# Mutating a minibinder against FlgN

The target is the FlgN protein of Christensenella hongkongensis.

Target sequence: MVERLVGALDQLSALYEKMLELSTRKNECIVKSDVQAVGDIVKEEWLLLSEIGKAEEERARVVCEIDAGVVAGTENITVQNVIDAAQGEEKKRLSAVVDRLKALIDMQKKLNAESRALIELQLQYVDFMINTFLKEPQVSNIYGNSGIVEETETEHKGIIDNQV

Starting binder sequence: NKSKKKLLKKLEKKYAIYFYVEERDIEDISGPNNELLNGLDGDKPDDDEEEDEKKVKKLINKLEKKFAKIRKILS

This is the structural model for those sequences.
Amino acid sequence: MVERLVGALDQLSALYEKMLELSTRKNECIVKSDVQAVGDIVKEEWLLLSEIGKAEEERARVVCEIDAGVVAGTENITVQNVIDAAQGEEKKRLSAVVDRLKALIDMQKKLNAESRALIELQLQYVDFMINTFLKEPQVSNIYGNSGIVEETETEHKGIIDNQV
Amino acid sequence: NKSKKKLLKKLEKKYAIYFYVEERDIEDISGPNNELLNGLDGDKPDDDEEEDEKKVKKLINKLEKKFAKIRKILS
């Protein structure tokens, strides 16, 4: 039983390692404004999420099978509960795999936050360009980015160059 | 006027792809992360990303209104 649980946790860790690689490349492509590449990577992330979901179902199933002999019917059986009841080498292996997986998930959460921050900056740039295009009131209200302030001069030619 | 329509089309494409990416990241990735952490040691779902989600969503809605206005002007 513990070997199956370690195996399921290792599979989740391997999938999250792949997800981290994809999300890192995605953020690099967002910085480069490579819109096509971002879209392609998002499709790959979606497929990998399906695999993560299946591996998580197996992890949950194994924990339920281990729990069947200890505390039937409790919804709160976690991998940590199995670790707390384990001893010796099994406890060390489970603890190490759980610690690694938690670290990988934390790194993924940070990459997700980075993606959102980068997308927000790109959308703010689009907003600035649209305001200039529409000749909205002067962009003196946009001071969140020093580069934007210099690029938002309302009436000098050659500064905002989108498509020549 | 033709080059303005071309620029607008590029901006709309860029906006649409980033909106799609943001919607997917919010709904698809955060959910599995929180579910797995709960199964590992009982951590509750973490919504610390909520403020970032609100900011991006507000900006997306603002841009939708502006794009609609521009389409009307250029039609």

All structures and binding outcomes here are computed predictions, and none comes from an experiment.

## Round 1

What do R24L+S30A do to the starting design?

Prediction: Binding is expected to stay about the same, so neither mutation is kept. In the binder's first helix, leucine 24 preserves the arginine's packing against target W46 and adds target V42. Binder S30 only grazes target N112 and R116, so alanine probably has little to lose.

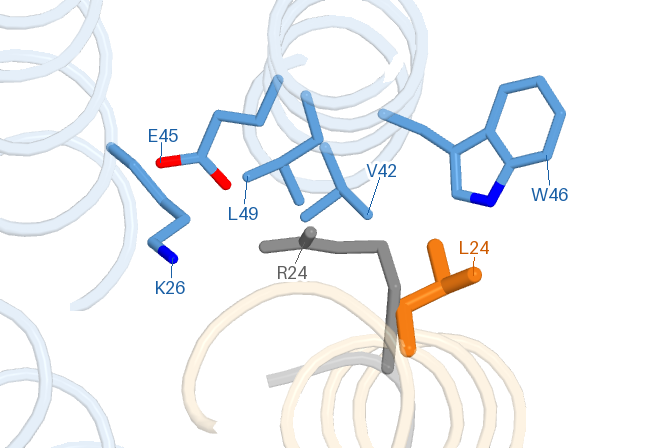
R24L near target V42, E45 and W46, with the old side chain gray, the new one orange and target residues blue. Only one of the repeated predictions is pictured each time, with dashes for its possible hydrogen bonds; the text goes by what most predictions agree on, which may be fewer bonds.

## Round 2

How does the design respond to L40K+E49S?

Prediction: The predicted loss is large, and the starting design remains the running best. Binder L40 ends the first helix against target V79 and L101, while binder E49, in the second helix, forms a salt bridge with target R116. The variant cannot be placed reliably. Putting a charge among hydrophobic residues could be responsible, as could removing the bridge.

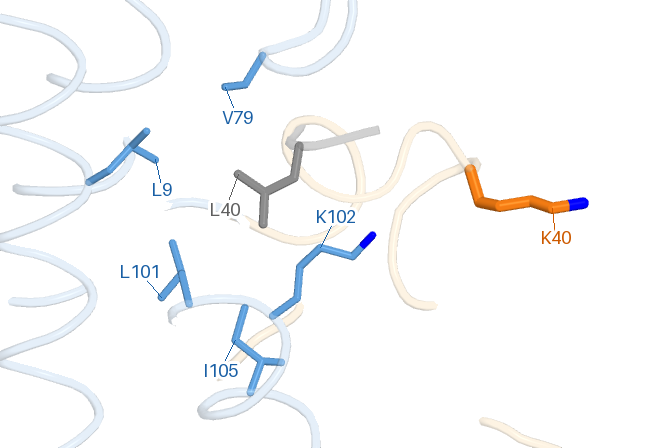
L40K laid onto the earlier design's pose, near target V79, L101 and K102.

## Round 3

What about isoleucine at position 40, as part of N1S+L40I+D52E?

Prediction: Predicted binding is stronger, and all three mutations enter the running best. Binder I40 keeps the backbone hydrogen bonds to target V79 and Q80, and rests against target L101 and K102, so a branched hydrophobic side chain appears to suit this site. Binder position 1 has no lasting contact in either form. Binder position 52 trades a light touch on target R116 for a place near the like-charged target E120. No single mutation can take the credit.

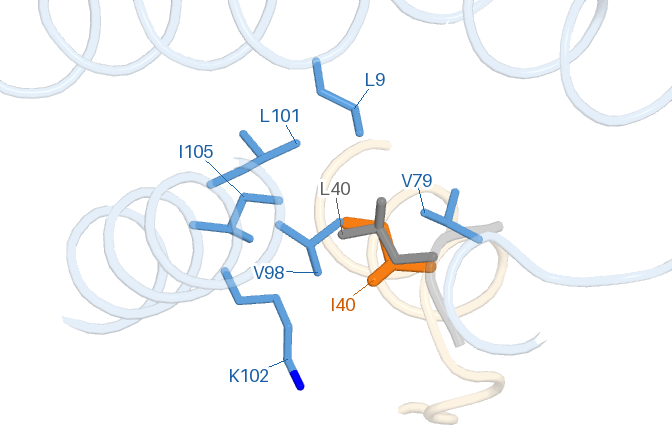
L40I among target V79, V98, L101, K102 and I105.

## Round 4

Where do K4R+I26N+V56I take the design?

Prediction: The set is predicted to be tolerated, with no real change, and is not carried forward. Near the binder's N-terminus, R4 exchanges the lysine's salt bridge with target E136 for hydrogen bonds to the backbone of target F133 and L134. Binder N26 loses a faint contact with target R116, which binder position 56 touches before and after. These exchanges may simply balance.

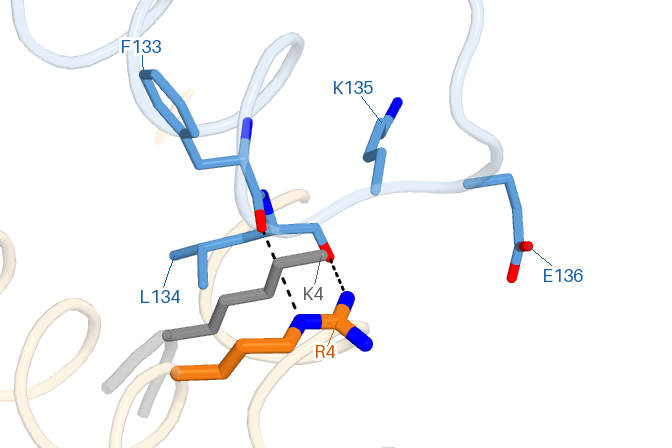
K4R beside target F133, L134, K135 and E136.

## Round 5

What follows from L11M+K55E, one mutation in each helix?

Prediction: Modelled binding is weaker, and the pair is dropped. Binder M11 lies against target V126 and M129, just as leucine does. Binder K55 has a salt bridge with target E120, whereas glutamate there finds no stable partner. The charge reversal is the likelier cause, although it is not tested alone.

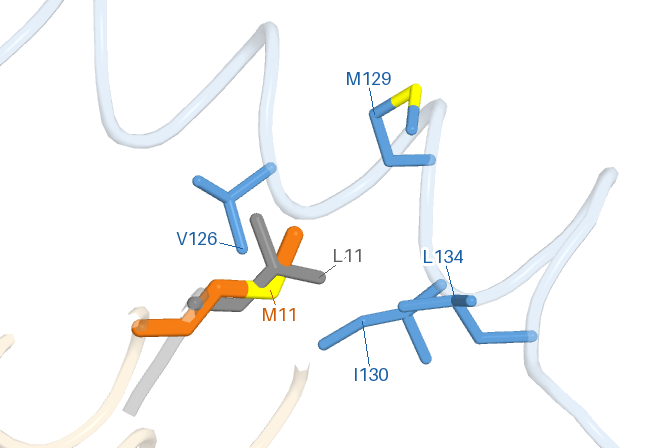
L11M beside target V126, M129, I130 and L134.

## Round 6

E22G+G39A add one glycine to the first helix and remove another. What is the net effect?

Prediction: Computed binding is essentially unchanged, and the running best stands. Binder position 22 gives up its salt bridge with target R116, but binder D25 and E52 now pair with that arginine, which may compensate. Binder A39 retains the hydrogen bond to target V79, a backbone interaction that needs no particular side chain.

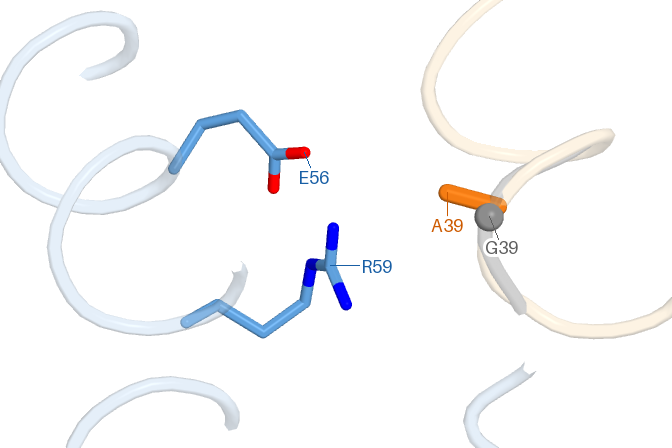
G39A near target E56 and R59.

## Round 7

How do Y15V+L37Y, both in the first helix, fare?

Prediction: They bring a predicted loss and are set aside. Binder V15 packs against target L123 and V126, where tyrosine only brushes L123. Binder Y37 keeps the leucine's contact with target I105, reaches target K109 and hydrogen-bonds to target D106. These added contacts do not explain the result, though packing is lost elsewhere, including that of binder F67 against target V126.

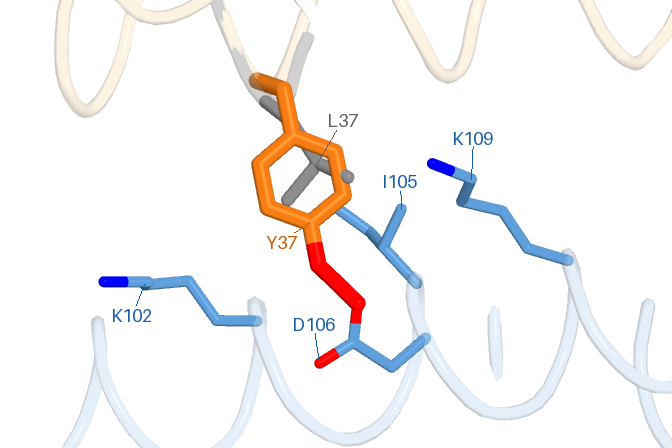
L37Y beside target K102, I105, D106 and K109.

## Round 8

What happens with two new glutamates in the first helix, D25E+L37E?

Prediction: The pair is predicted to be severely damaging and is discarded. In the running best, binder D25 bridges to target K26 while lying near the acidic target E45, and binder L37 covers target I105. The variant has no dependable binding geometry. A charge is plausibly a poor cover for isoleucine, and the longer acid at 25 may also fit badly.

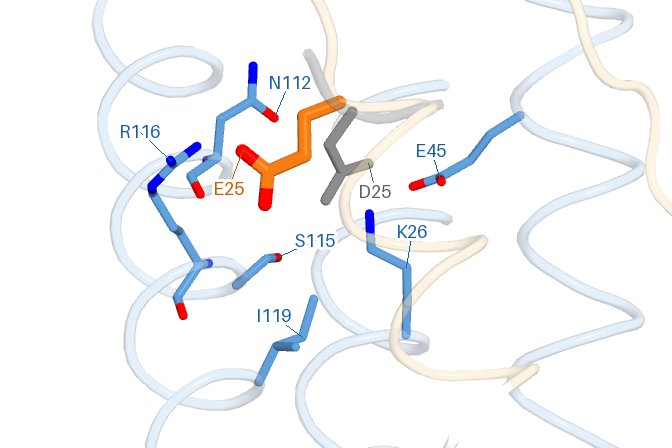
D25E with target K26, E45, N112 and R116.

## Round 9

What should we expect from Y18N+E52K?

Prediction: Binding is computed to be far weaker, so the running best is unchanged. Binder Y18, midway along the first helix, nestles among target I30, V35, V38, I119, Q122 and L123. A small polar asparagine probably cannot fill this largely hydrophobic site. Lysine at binder position 52 might ease repulsion from target E120, but the modelled complex is too uncertain to tell.

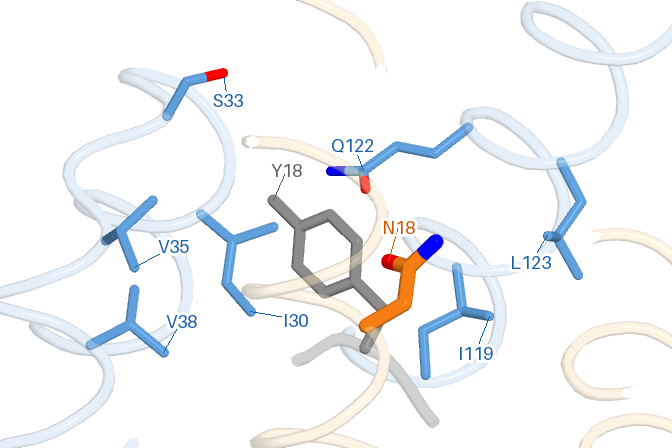
Y18N among target I30, V35, V38, I119, Q122 and L123.

## Round 10

And if position 18 becomes proline, in Y18P+V56M?

Prediction: Another large predicted loss follows, and neither mutation is retained. No trustworthy pose emerges. Proline removes the aromatic ring and tends to break helices, either of which could matter here. Methionine also replaces binder V56, which leans on target R116, so the blame cannot be placed on position 18 alone.

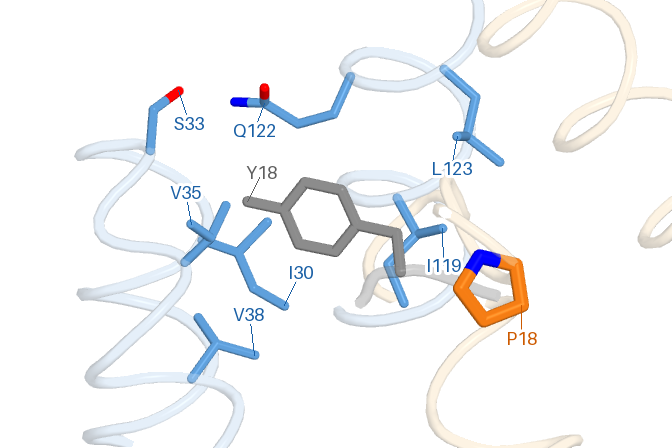
Y18P laid onto the earlier design's pose, near target I30, V35, I119 and Q122.

## Round 11

How does the interface take K13I+I17W+F67Y?

Prediction: Predicted binding is much weaker, and the set is rejected. Beforehand, binder K13 skims target Q36, binder I17 sits against target V35, and binder F67 in the second helix meets target V126 and I130. The new contacts cannot be assigned with confidence. Tryptophan may be too bulky, or the tyrosine hydroxyl may be unwelcome on a nonpolar surface.

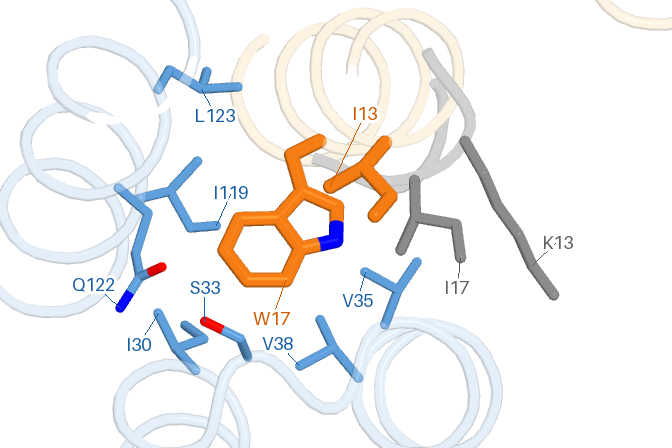
I17W and K13I with target I30, S33, V35 and V38.

## Round 12

What comes of K4R+Y15T?

Prediction: There is a predicted gain, and both mutations join the running best. Binder R4 rests on target L134 in place of the lysine's contacts with target F133 and E136, and binder L7 and L8 also gather on L134. Binder T15 packs against target L123, which tyrosine hardly reaches. K4R gives no gain in round 4, which hints at a role for threonine, but its companions differ there. Packing on L123 is not a sufficient explanation, since valine achieves it in round 7.

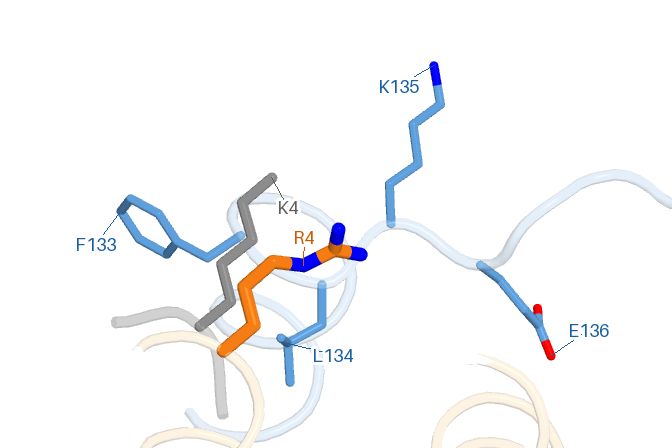
K4R with target F133, L134, K135 and E136.

## Round 13

What is the effect of replacing three charged residues, with R24M+D25Y+K55N?

Prediction: The predicted loss is steep, and none is kept. Binder R24 and D25 both touch target W46, and D25 also forms a salt bridge with target K26. Neither replacement holds a lasting contact. In the second helix, binder N55 only grazes target E120, against which the lysine packs. The mixed charged and aromatic patch around target K26 and W46 seems poorly served by this more hydrophobic pair.

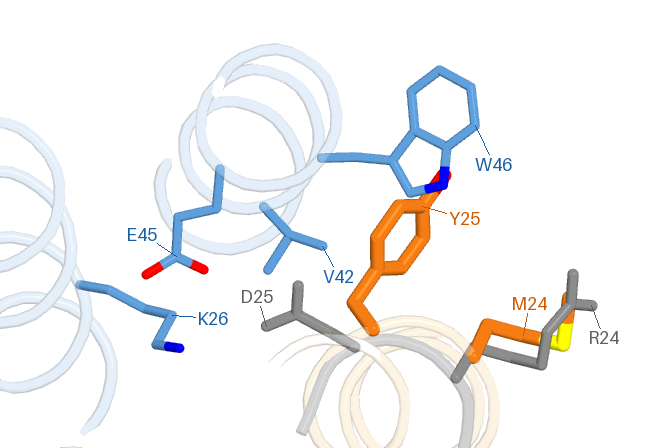
D25Y and R24M near target K26, V42, E45 and W46.

## Round 14

How do L7F+L8G+I17K, all in the first helix, play out?

Prediction: They are predicted to be highly damaging, and the running best stays. Binder L7 and L8 lie against target L134, L7 also meets target F133, and binder I17 covers target V35. The variant finds no convincing position on the target. Glycine may cost both packing and helix stability, phenylalanine may crowd its neighbours, and lysine brings charge to a hydrophobic contact.

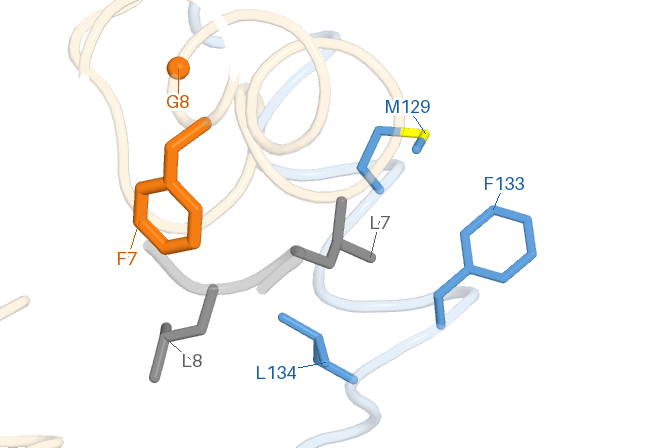
L7F and L8G laid onto the earlier design's pose, beside target M129, F133 and L134.

## Round 15

Which way do I29N+K69E move the design?

Prediction: The pair is predicted to be advantageous and is carried forward. In the first helix, binder I29 packs against target L49 and Q108, while asparagine merely brushes target K109. Late in the second helix, binder E69 lightly touches target I130 and K135, where lysine has no regular partner. An acid near K135 might help, but these contacts do not account for the gain.

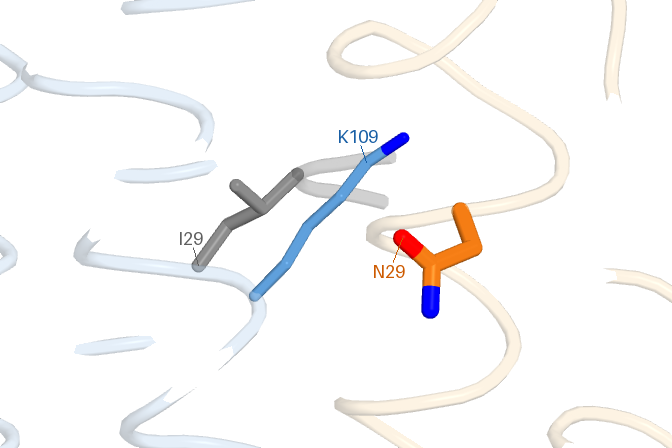
I29N near target K109, with the old binder laid onto the new pose.

## Round 16

What do R24P+I70A change?

Prediction: Modelled binding is far weaker, and both mutations are left out. In the running best, binder R24 packs against target V42 and W46, bridges to target E45 and hydrogen-bonds to target N112. Proline keeps none of this and may distort the helix. Binder position 70 moves from target I130 to F133 as the binder shifts. Since leucine at 24 is tolerated in round 1, on an earlier design, the backbone effect may matter more than the lost charge, though I70A could contribute.

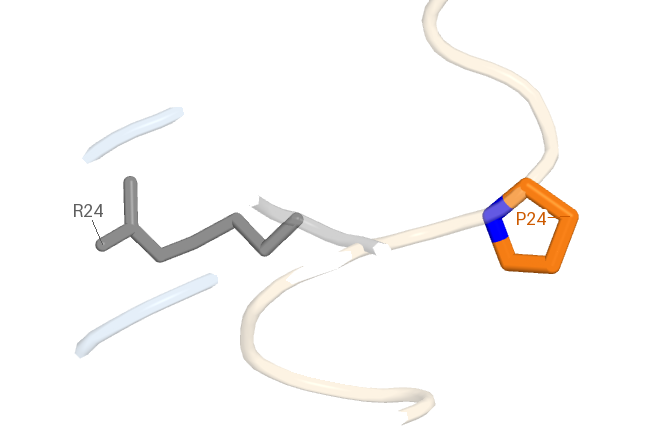
R24P, with the old binder laid onto the new pose.

## What FlgN wants from a binder

The best design overall comes from round 15 and carries N1S+K4R+Y15T+I29N+L40I+D52E+K69E. Its predicted binding is far stronger than that of the start, and its interface is modelled with confidence.

Final binder sequence: SKSRKKLLKKLEKKTAIYFYVEERDIEDNSGPNNELLNGIDGDKPDDDEEEEEKKVKKLINKLEKKFAEIRKILS

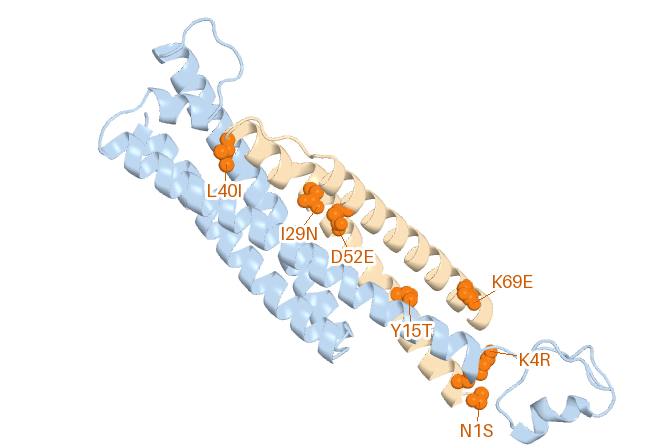
The whole final complex, with the target pale blue, the binder pale orange and side chains that differ from the start as orange spheres.

The predictions favor a long first helix with hydrophobic side chains spread along it. Binder L7 and L8, together with R4, meet target L134. Binder I17 covers target V35, and the aromatic Y18 fills the site between target I30, V38, I119 and Q122. Further along, binder L36 and L37 cover target I105, and a hydrophobic residue suits position 40, whose backbone bonds to target V79 and Q80. From the second helix, binder L59, L63 and I70 add packing across target I119, L123 and I130.

They also favor complementary charges around this surface. In the final model, binder R4, R24 and K66 pair with target E136, E45 and D127, while binder D41, E49 and E52 pair with target K102, K109 and R116. Small polar side chains are accepted at binder positions 15 and 29.

The predictions disfavor designs with proline at binder position 18 or 24, glycine at 8, no ring at 18, a charge at 17, 37 or 40, or an acid at 55. Both designs that replace binder D25 also fare badly. Every mutation here comes with others, so each of these preferences is an inference from combinations.